Q: What chemical problem does this site on a bacterial SRPBCC family protein pose for a minibinder?

A: It mixes greasy and charged surfaces. Tryptophan, leucine and isoleucine side chains offer nonpolar packing, while nearby arginines and a lysine need water or polar partners. A binder has to cover the first kind without stranding the second. All structures and outcomes here are computed, and none is measured.

Q: The target sequence is: MQHLIHWPRRFHPDVAPIHIKNELHTSATPDQVWVSLIKARHWPRWYPNAKRVMTGDADLNADSIFHWTTFGVRLKSVVAEFIPNERIAWSAKGLGVDVYHAWLIEKTPNGCKITTEETQYGWACKLSHKIWPNRMYKQHQVWLENLSQKASEVTTN

The starting binder is: NSDYRDLFDRILAEFERMLRQWERGGDGGSRAQIRANLAQVRRMLRRLRRALREIDRDDDADDPDLQFLREQIESLIRAIEIYEAYLERKLRR

Co-folded model of the target and the binder:
Amino acid sequence: MQHLIHWPRRFHPDVAPIHIKNELHTSATPDQVWVSLIKARHWPRWYPNAKRVMTGDADLNADSIFHWTTFGVRLKSVVAEFIPNERIAWSAKGLGVDVYHAWLIEKTPNGCKITTEETQYGWACKLSHKIWPNRMYKQHQVWLENLSQKASEVTTN
Amino acid sequence: NSDYRDLFDRILAEFERMLRQWERGGDGGSRAQIRANLAQVRRMLRRLRRALREIDRDDDADDPDLQFLREQIESLIRAIEIYEAYLERKLRR
């Protein structure tokens, strides 16, 4: 019952108006998940809600600022936490969107557990949540499931 | 370029006023009010979609500043479409 995500104070789930949490157990290793996750420029190939991801010619890193479109909203995302094979988190802003999104990868005997959590501010997030209260949760689960599948395809030597 | 920016700013301000009213519970009224709001939203969408088509045919379509504005217009369209769907659901109830 402990909060494993390192939340900035404003974005803590006890404070923010919207909190979405998803988990998935996978047989993929932490390294396989990590490599797939930080290749954000490839998300549009396997995650339907990611479009026009602009990270430069690099994988995400501790200094990344990247732009992408999700659910029709163009976001500017700034990486705030980056611990390889373990944690990545970013703040993101767009028209009516002000969010913090965090990922945690925890090694298990048979692979890892992937957690993704997001807290949200902004009128667009509030409106979407009121109209479709389960949509973001369901789509974040799709993101996790497709990430797991993609990670399982990674060959680590 | 300034014409597209002016259109975006005006429609954004109009939409934000509608959303502030919604947040106060002000658009939960009569079916006539919901229909009026829906008509207003559809007019906003028609104007924004026309602007996208005009940008795509503009001689300066590859200009980075115009492309950034295009992305902002697309984002506003998506936000307004969310509210349109909400209003349509209310009319079916």

How do they meet?

A: The binder's first helix lies against target Leu95, Trp123, Leu127 and Lys130. Its third helix runs from target Arg52 and Arg74 to Ile131 and Trp132. This design is our template until a mutant outranks it.

Q: What does Ile82Leu do in the binder?

A: It is predicted to be tolerated, with no real gain, so the template stays. Ile82, in the third helix, packs against target Leu127 and Trp132. Leucine keeps both and also reaches Ser128 and Ile131, but the wider contact brings no advantage.

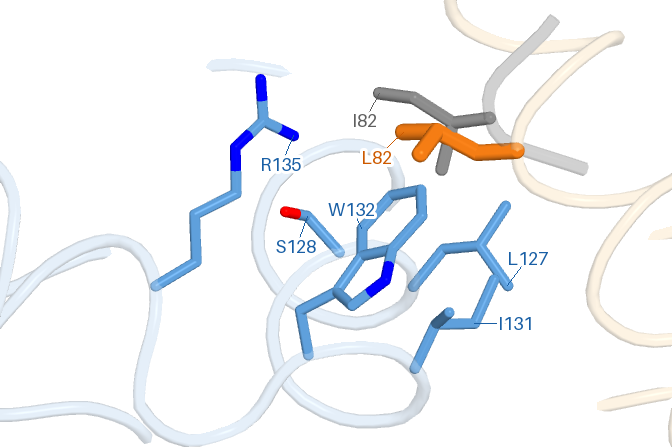
Ile82Leu near target Leu127, Ser128, Ile131, Trp132 and Arg135, with the old side chain gray, the new one orange and target residues blue. Dashes in these pictures mark polar contacts in a single prediction; some don't hold up in repeat predictions, and the text doesn't count them.

Q: And Leu19Tyr?

A: The mutant scores level with the template and is not kept. Leucine and tyrosine both rest on target Trp123 from the first helix, so there seems to be room for a ring but no reward for one.

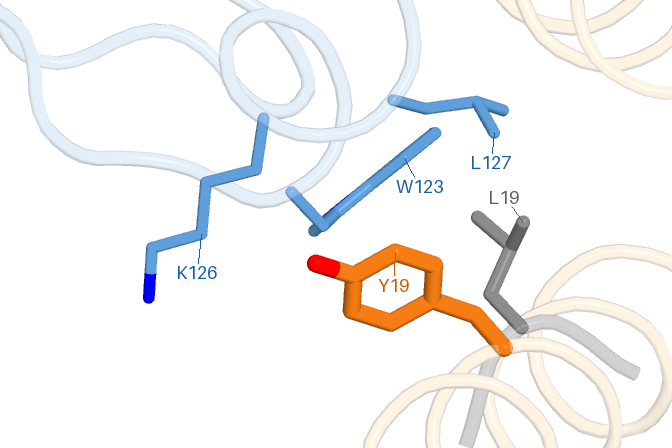
Leu19Tyr with target Trp123, Lys126 and Leu127.

Q: How does Leu76Tyr fare?

A: It ranks lower and is dropped. Leu76, in the third helix, sits against target Leu95, a natural pairing of aliphatic groups. With tyrosine there is no reliable binding pose. The larger, hydroxyl-tipped ring may fit poorly, though the new contacts cannot be read.

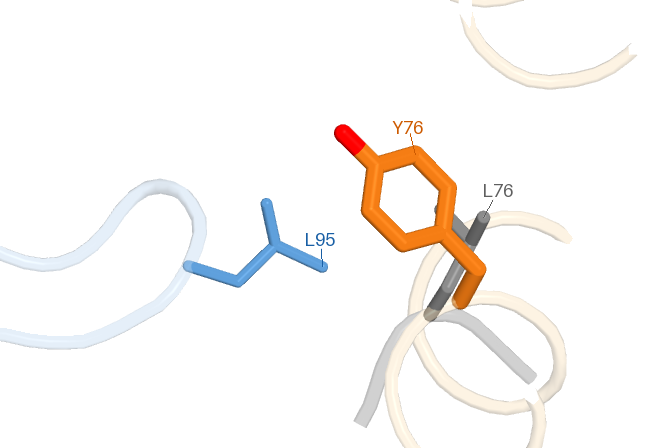
Leu76Tyr beside target Leu95.

Q: What about Leu12Phe+Trp22Leu+Gln72Met+Tyr86Gln?

A: The predicted effect is negative, and the template stands. In it, binder Leu12 packs on target Leu95, which Gln72 only grazes. Binder Trp22 covers target Leu127 and Lys130, and Tyr86 meets Ile131. The mutant cannot be placed with confidence. Losing two aromatic side chains could matter, but no single swap can be blamed.

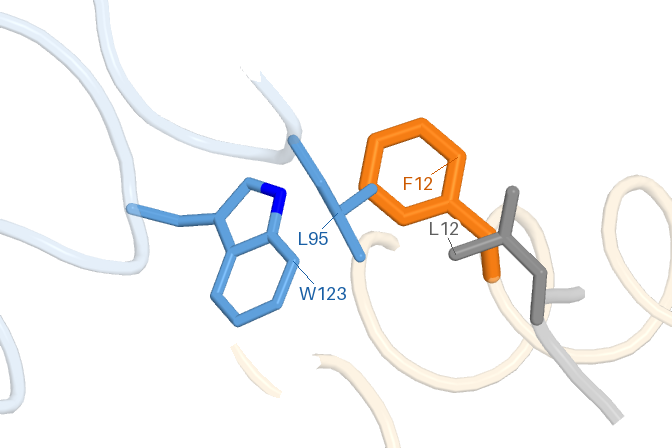
Leu12Phe with target Leu95 and Trp123.

Q: What comes of Glu74Asp?

A: The ranking hardly moves, and glutamate stays. Binder Glu74, in the third helix, just brushes target Arg52 and Gly72. The shorter aspartate has no lasting contact, which suggests that this fringe interaction contributes little.

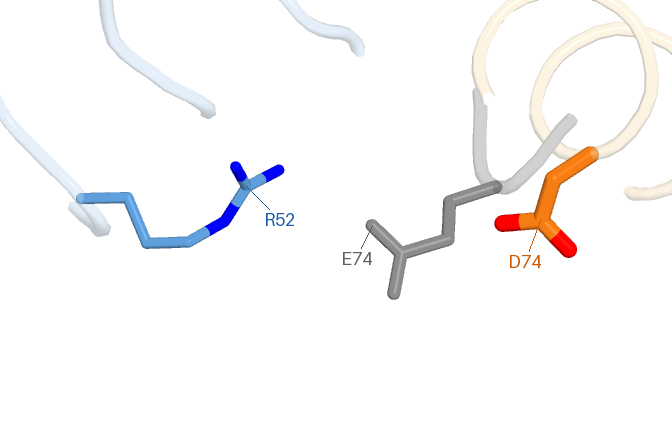
Glu74Asp near target Arg52.

Q: And Phe15Met+Leu19Gln+Glu23Asp+Tyr86Asn?

A: This mutant scores below the template and is set aside. Binder Phe15 and Leu19 normally pack against target Trp123, Glu23 skims Lys126, and Tyr86 lies on Ile131. After the swaps, the pose is uncertain. Polar amides are plausibly poor replacements on a greasy surface, but the individual effects cannot be separated.

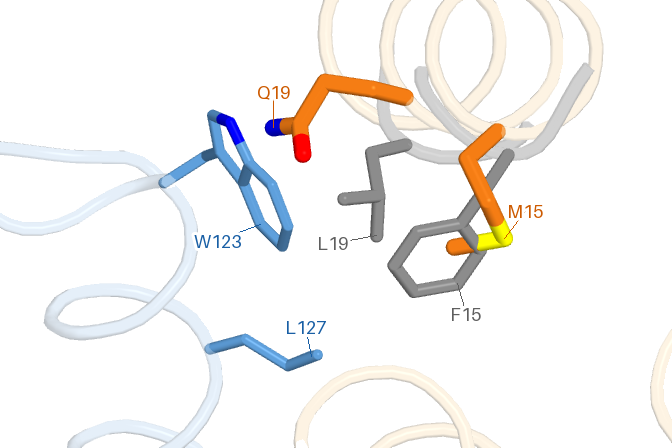
Leu19Gln and Phe15Met, with the mutant laid onto the earlier design's pose, beside target Trp123 and Leu127.

Q: What happens with Glu23Gln?

A: It is predicted to be damaging, so the template is unchanged. Glu23, in the first helix, makes only glancing contact with target Lys126, yet the glutamine mutant has no dependable pose. The swap removes a negative charge, but so faint a contact does not explain the result.

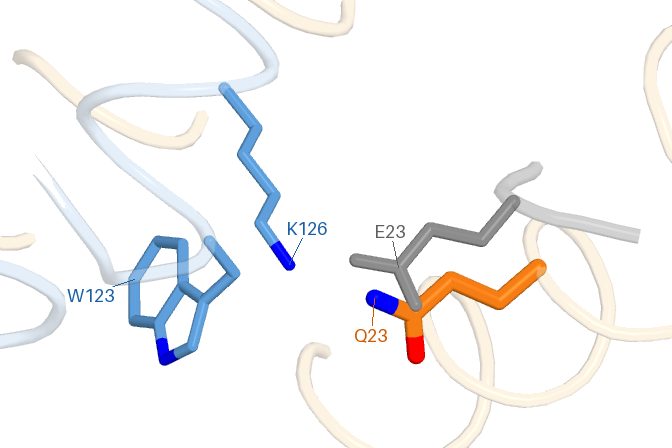
Glu23Gln with target Trp123 and Lys126.

Q: How about Ile82Met?

A: It scores far above the template and replaces it. Methionine keeps isoleucine's packing on target Leu127 and Trp132 and adds Ser128 and Ile131. Elsewhere, binder Leu12 gains contact with target Trp123, while Glu71 loses its salt bridge to target Arg74.

Leucine reached the same residues from position 82 without benefit, so the partners alone do not account for the gain. Methionine's flexible, unbranched chain may settle among them more comfortably.

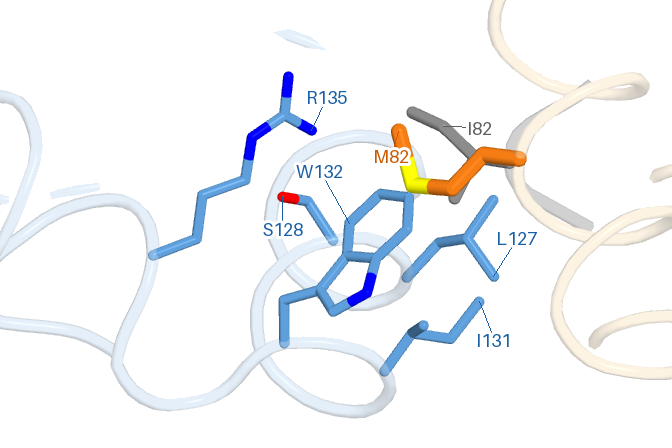
Ile82Met among target Leu127, Ser128, Ile131, Trp132 and Arg135.

Q: What does Arg78Ala do on that template?

A: The predicted effect is positive, and the swap is carried forward. Arg78, in the third helix, now only grazes target Gly72, whereas alanine packs against it. Binder Glu71 packs on target Arg74 and recovers that salt bridge, and Ser75 meets target Val73, although Tyr83 leaves target Leu127. A small, neutral side chain probably lets the helix sit snugly on this loop and spares it a positive charge near the target's arginines.

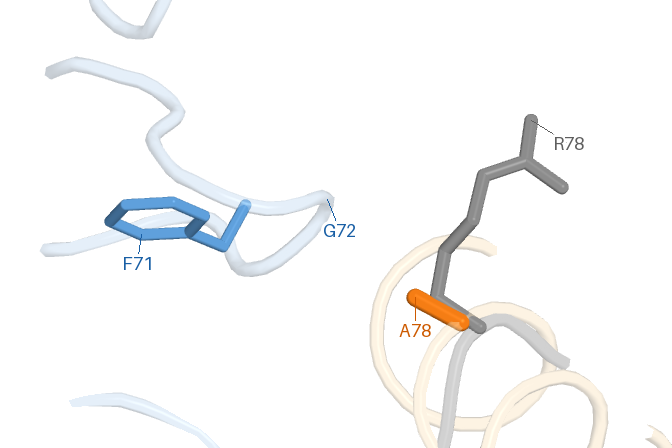
Arg78Ala beside target Phe71 and Gly72.

Q: And Tyr86Leu?

A: It ranks far lower, so tyrosine stays. Both side chains pack on target Ile131 from the third helix, but in the mutant binder Trp22 loses its own contact with Ile131. Binder Tyr83 regains target Leu127 and Arg89 hydrogen-bonds to the Ile131 backbone, without making up the loss. The broad ring may support the local packing in a way leucine cannot.

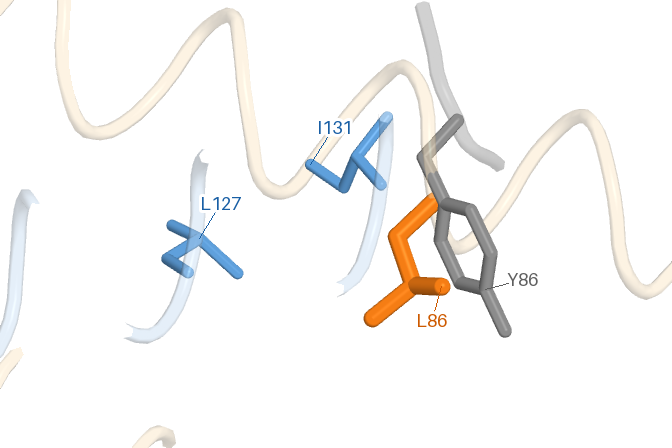
Tyr86Leu with target Leu127 and Ile131.

Q: What is the effect of Arg20Lys?

A: It is predicted to be neutral and is not adopted. Neither residue holds a contact with the target from this first-helix position, and the charge is preserved.

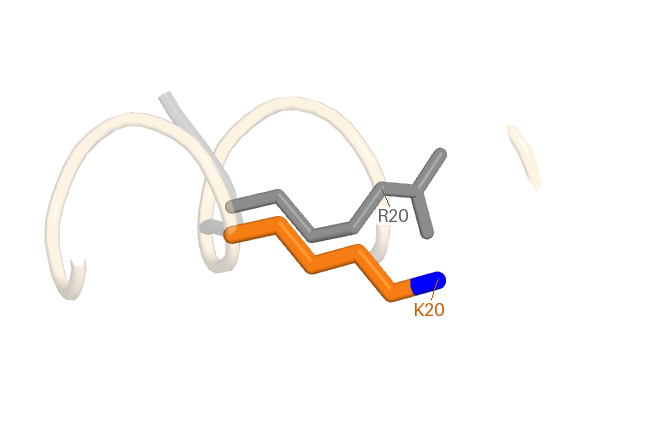
Arg20Lys, with no target residue close enough to be drawn.

Q: How does Phe8Trp compare?

A: It is predicted to be very damaging, and phenylalanine remains. Either ring packs on target Leu95 from the first helix, but the surroundings change. Binder Leu12 moves from target Trp123 to Leu95, Trp22 loses Ile131 and Ser75 loses Val73, while Tyr83 picks up Leu127. The bulkier indole may nudge the binder out of its fit across the site.

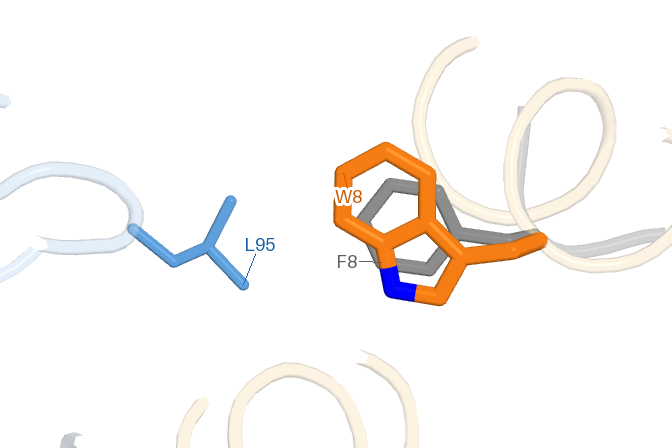
Phe8Trp against target Leu95.

Q: And Glu54Asp?

A: The mutant ranks alongside the template, which stays. Position 54 lies in the binder's second helix, and neither acid engages the target in any sustained way.

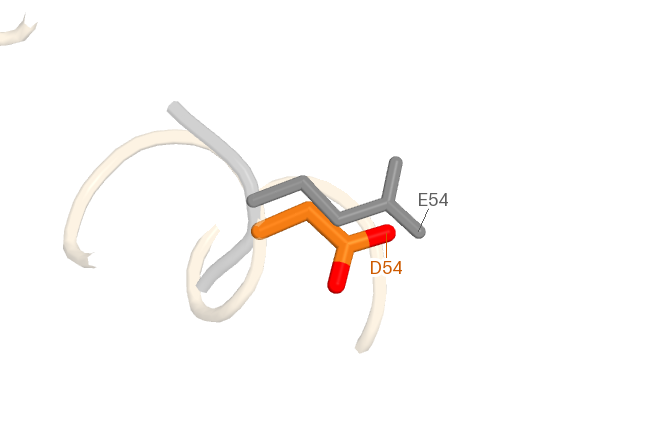
Glu54Asp, with no target residue near enough to show.

Q: What about Leu12Ile+Glu16Met+Glu23Val+Glu71Asp?

A: The combination is predicted to be advantageous and becomes the template. In the first helix, Leu12 touched target Trp123, and isoleucine spans both Trp123 and Leu95. Glu16 hydrogen-bonded to Trp123, and methionine packs against it instead. Neither Glu23 nor Val23 keeps a target contact. In the third helix, Asp71 still packs on target Arg74, but the salt bridge switches from Arg74 to Arg52.

Fuller nonpolar cover around Trp123 is a plausible reason, though no swap can be credited alone. The result also shows that position 23 need not be acidic in this setting, despite the earlier outcome with glutamine.

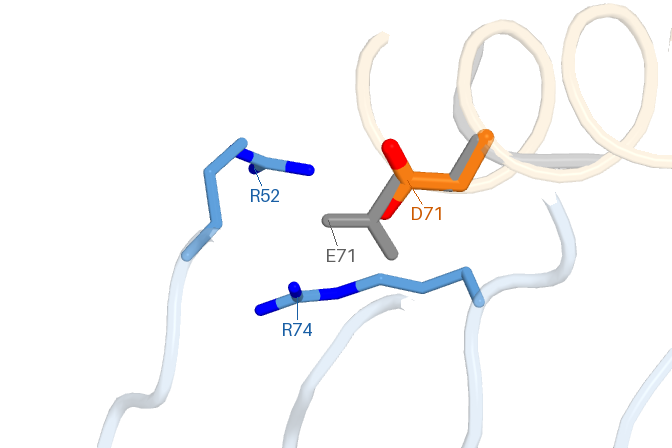
Glu71Asp with target Arg52 and Arg74.

Q: What does Arg20Lys do in this background?

A: Again it scores about the same, and arginine stays. Neither side chain has a stable target partner. Binder Arg89 gains a hydrogen bond to the backbone of target Ile131, with no evident benefit.

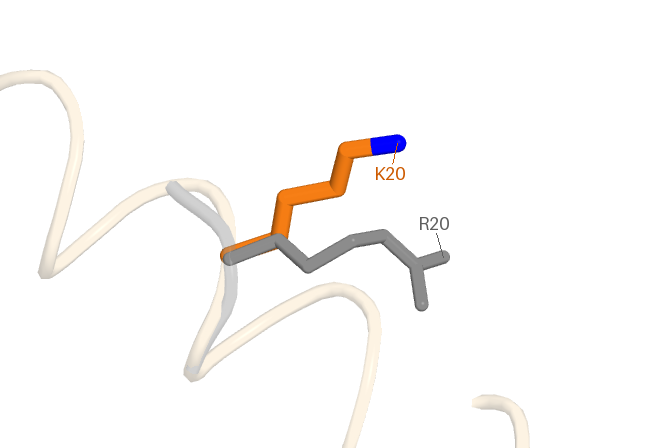
Arg20Lys, with no target residue within drawing range.

Q: And Gly26Ile?

A: The predicted effect is negligible, so it is not kept. Position 26 sits in the loop after the binder's first helix, where neither glycine nor isoleucine makes persistent contact with the target. The added nonpolar surface appears to have nothing to cover.

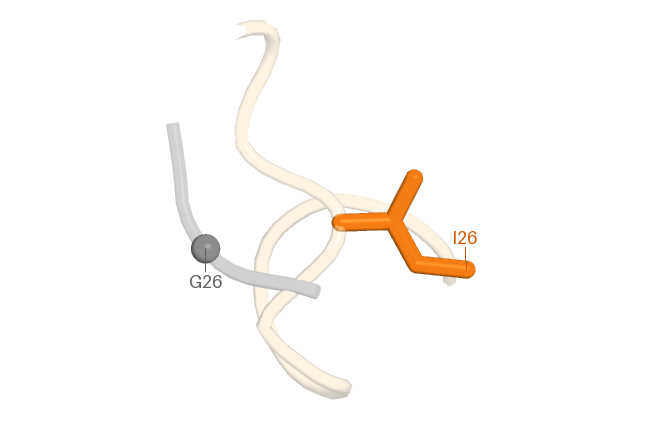
Gly26Ile, with the old binder laid onto the new pose and no target residue close enough to be drawn.

Q: Which design comes out best overall?

A: The one carrying Leu12Ile+Glu16Met+Glu23Val+Glu71Asp+Arg78Ala+Ile82Met. It ranks far higher than the start and its modelled interface is confident, though whether it really binds is unknown.

Its sequence is: NSDYRDLFDRIIAEFMRMLRQWVRGGDGGSRAQIRANLAQVRRMLRRLRRALREIDRDDDADDPDLQFLRDQIESLIAAIEMYEAYLERKLRR

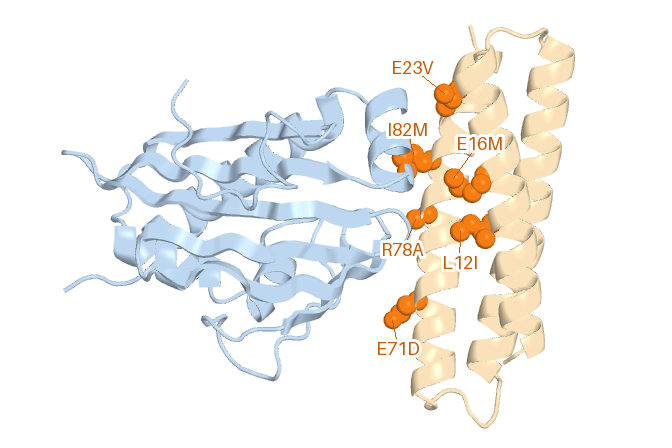
The whole final complex, with the target pale blue, the binder pale orange and side chains that differ from the start as orange spheres.

Q: So what does this target want from a binder?

A: The predictions favor a continuous nonpolar face with closely fitted side chains. Binder Phe8, Ile12 and Leu76 cover target Leu95, while Ile12, Phe15, Met16 and Ala79 surround Trp123. Phe15, Leu19 and Trp22 lie on target Leu127, with Trp22 extending to Lys130 and Ile131. The clearest preferences are flexible methionine at binder position 82, against target Leu127, Ser128 and Trp132, and aromatic tyrosine at 86, against Ile131.

At the polar edge, they favor a small residue at binder position 78 against target Gly72. The best design also keeps an acid at 71 beside target Arg52 and Arg74, and Ser75 hydrogen-bonded to the Arg74 backbone.

They argue against extra bulk facing target Leu95, as with binder Trp8 or Tyr76, and against trading Tyr86 for leucine. Glutamine at 23 is disfavored for unclear reasons, and polar swaps on the packing face appear only in groups that rank lower. The swaps at binder positions 20, 26, 54 and 74, off the interface or at its fringe, are predicted to change little.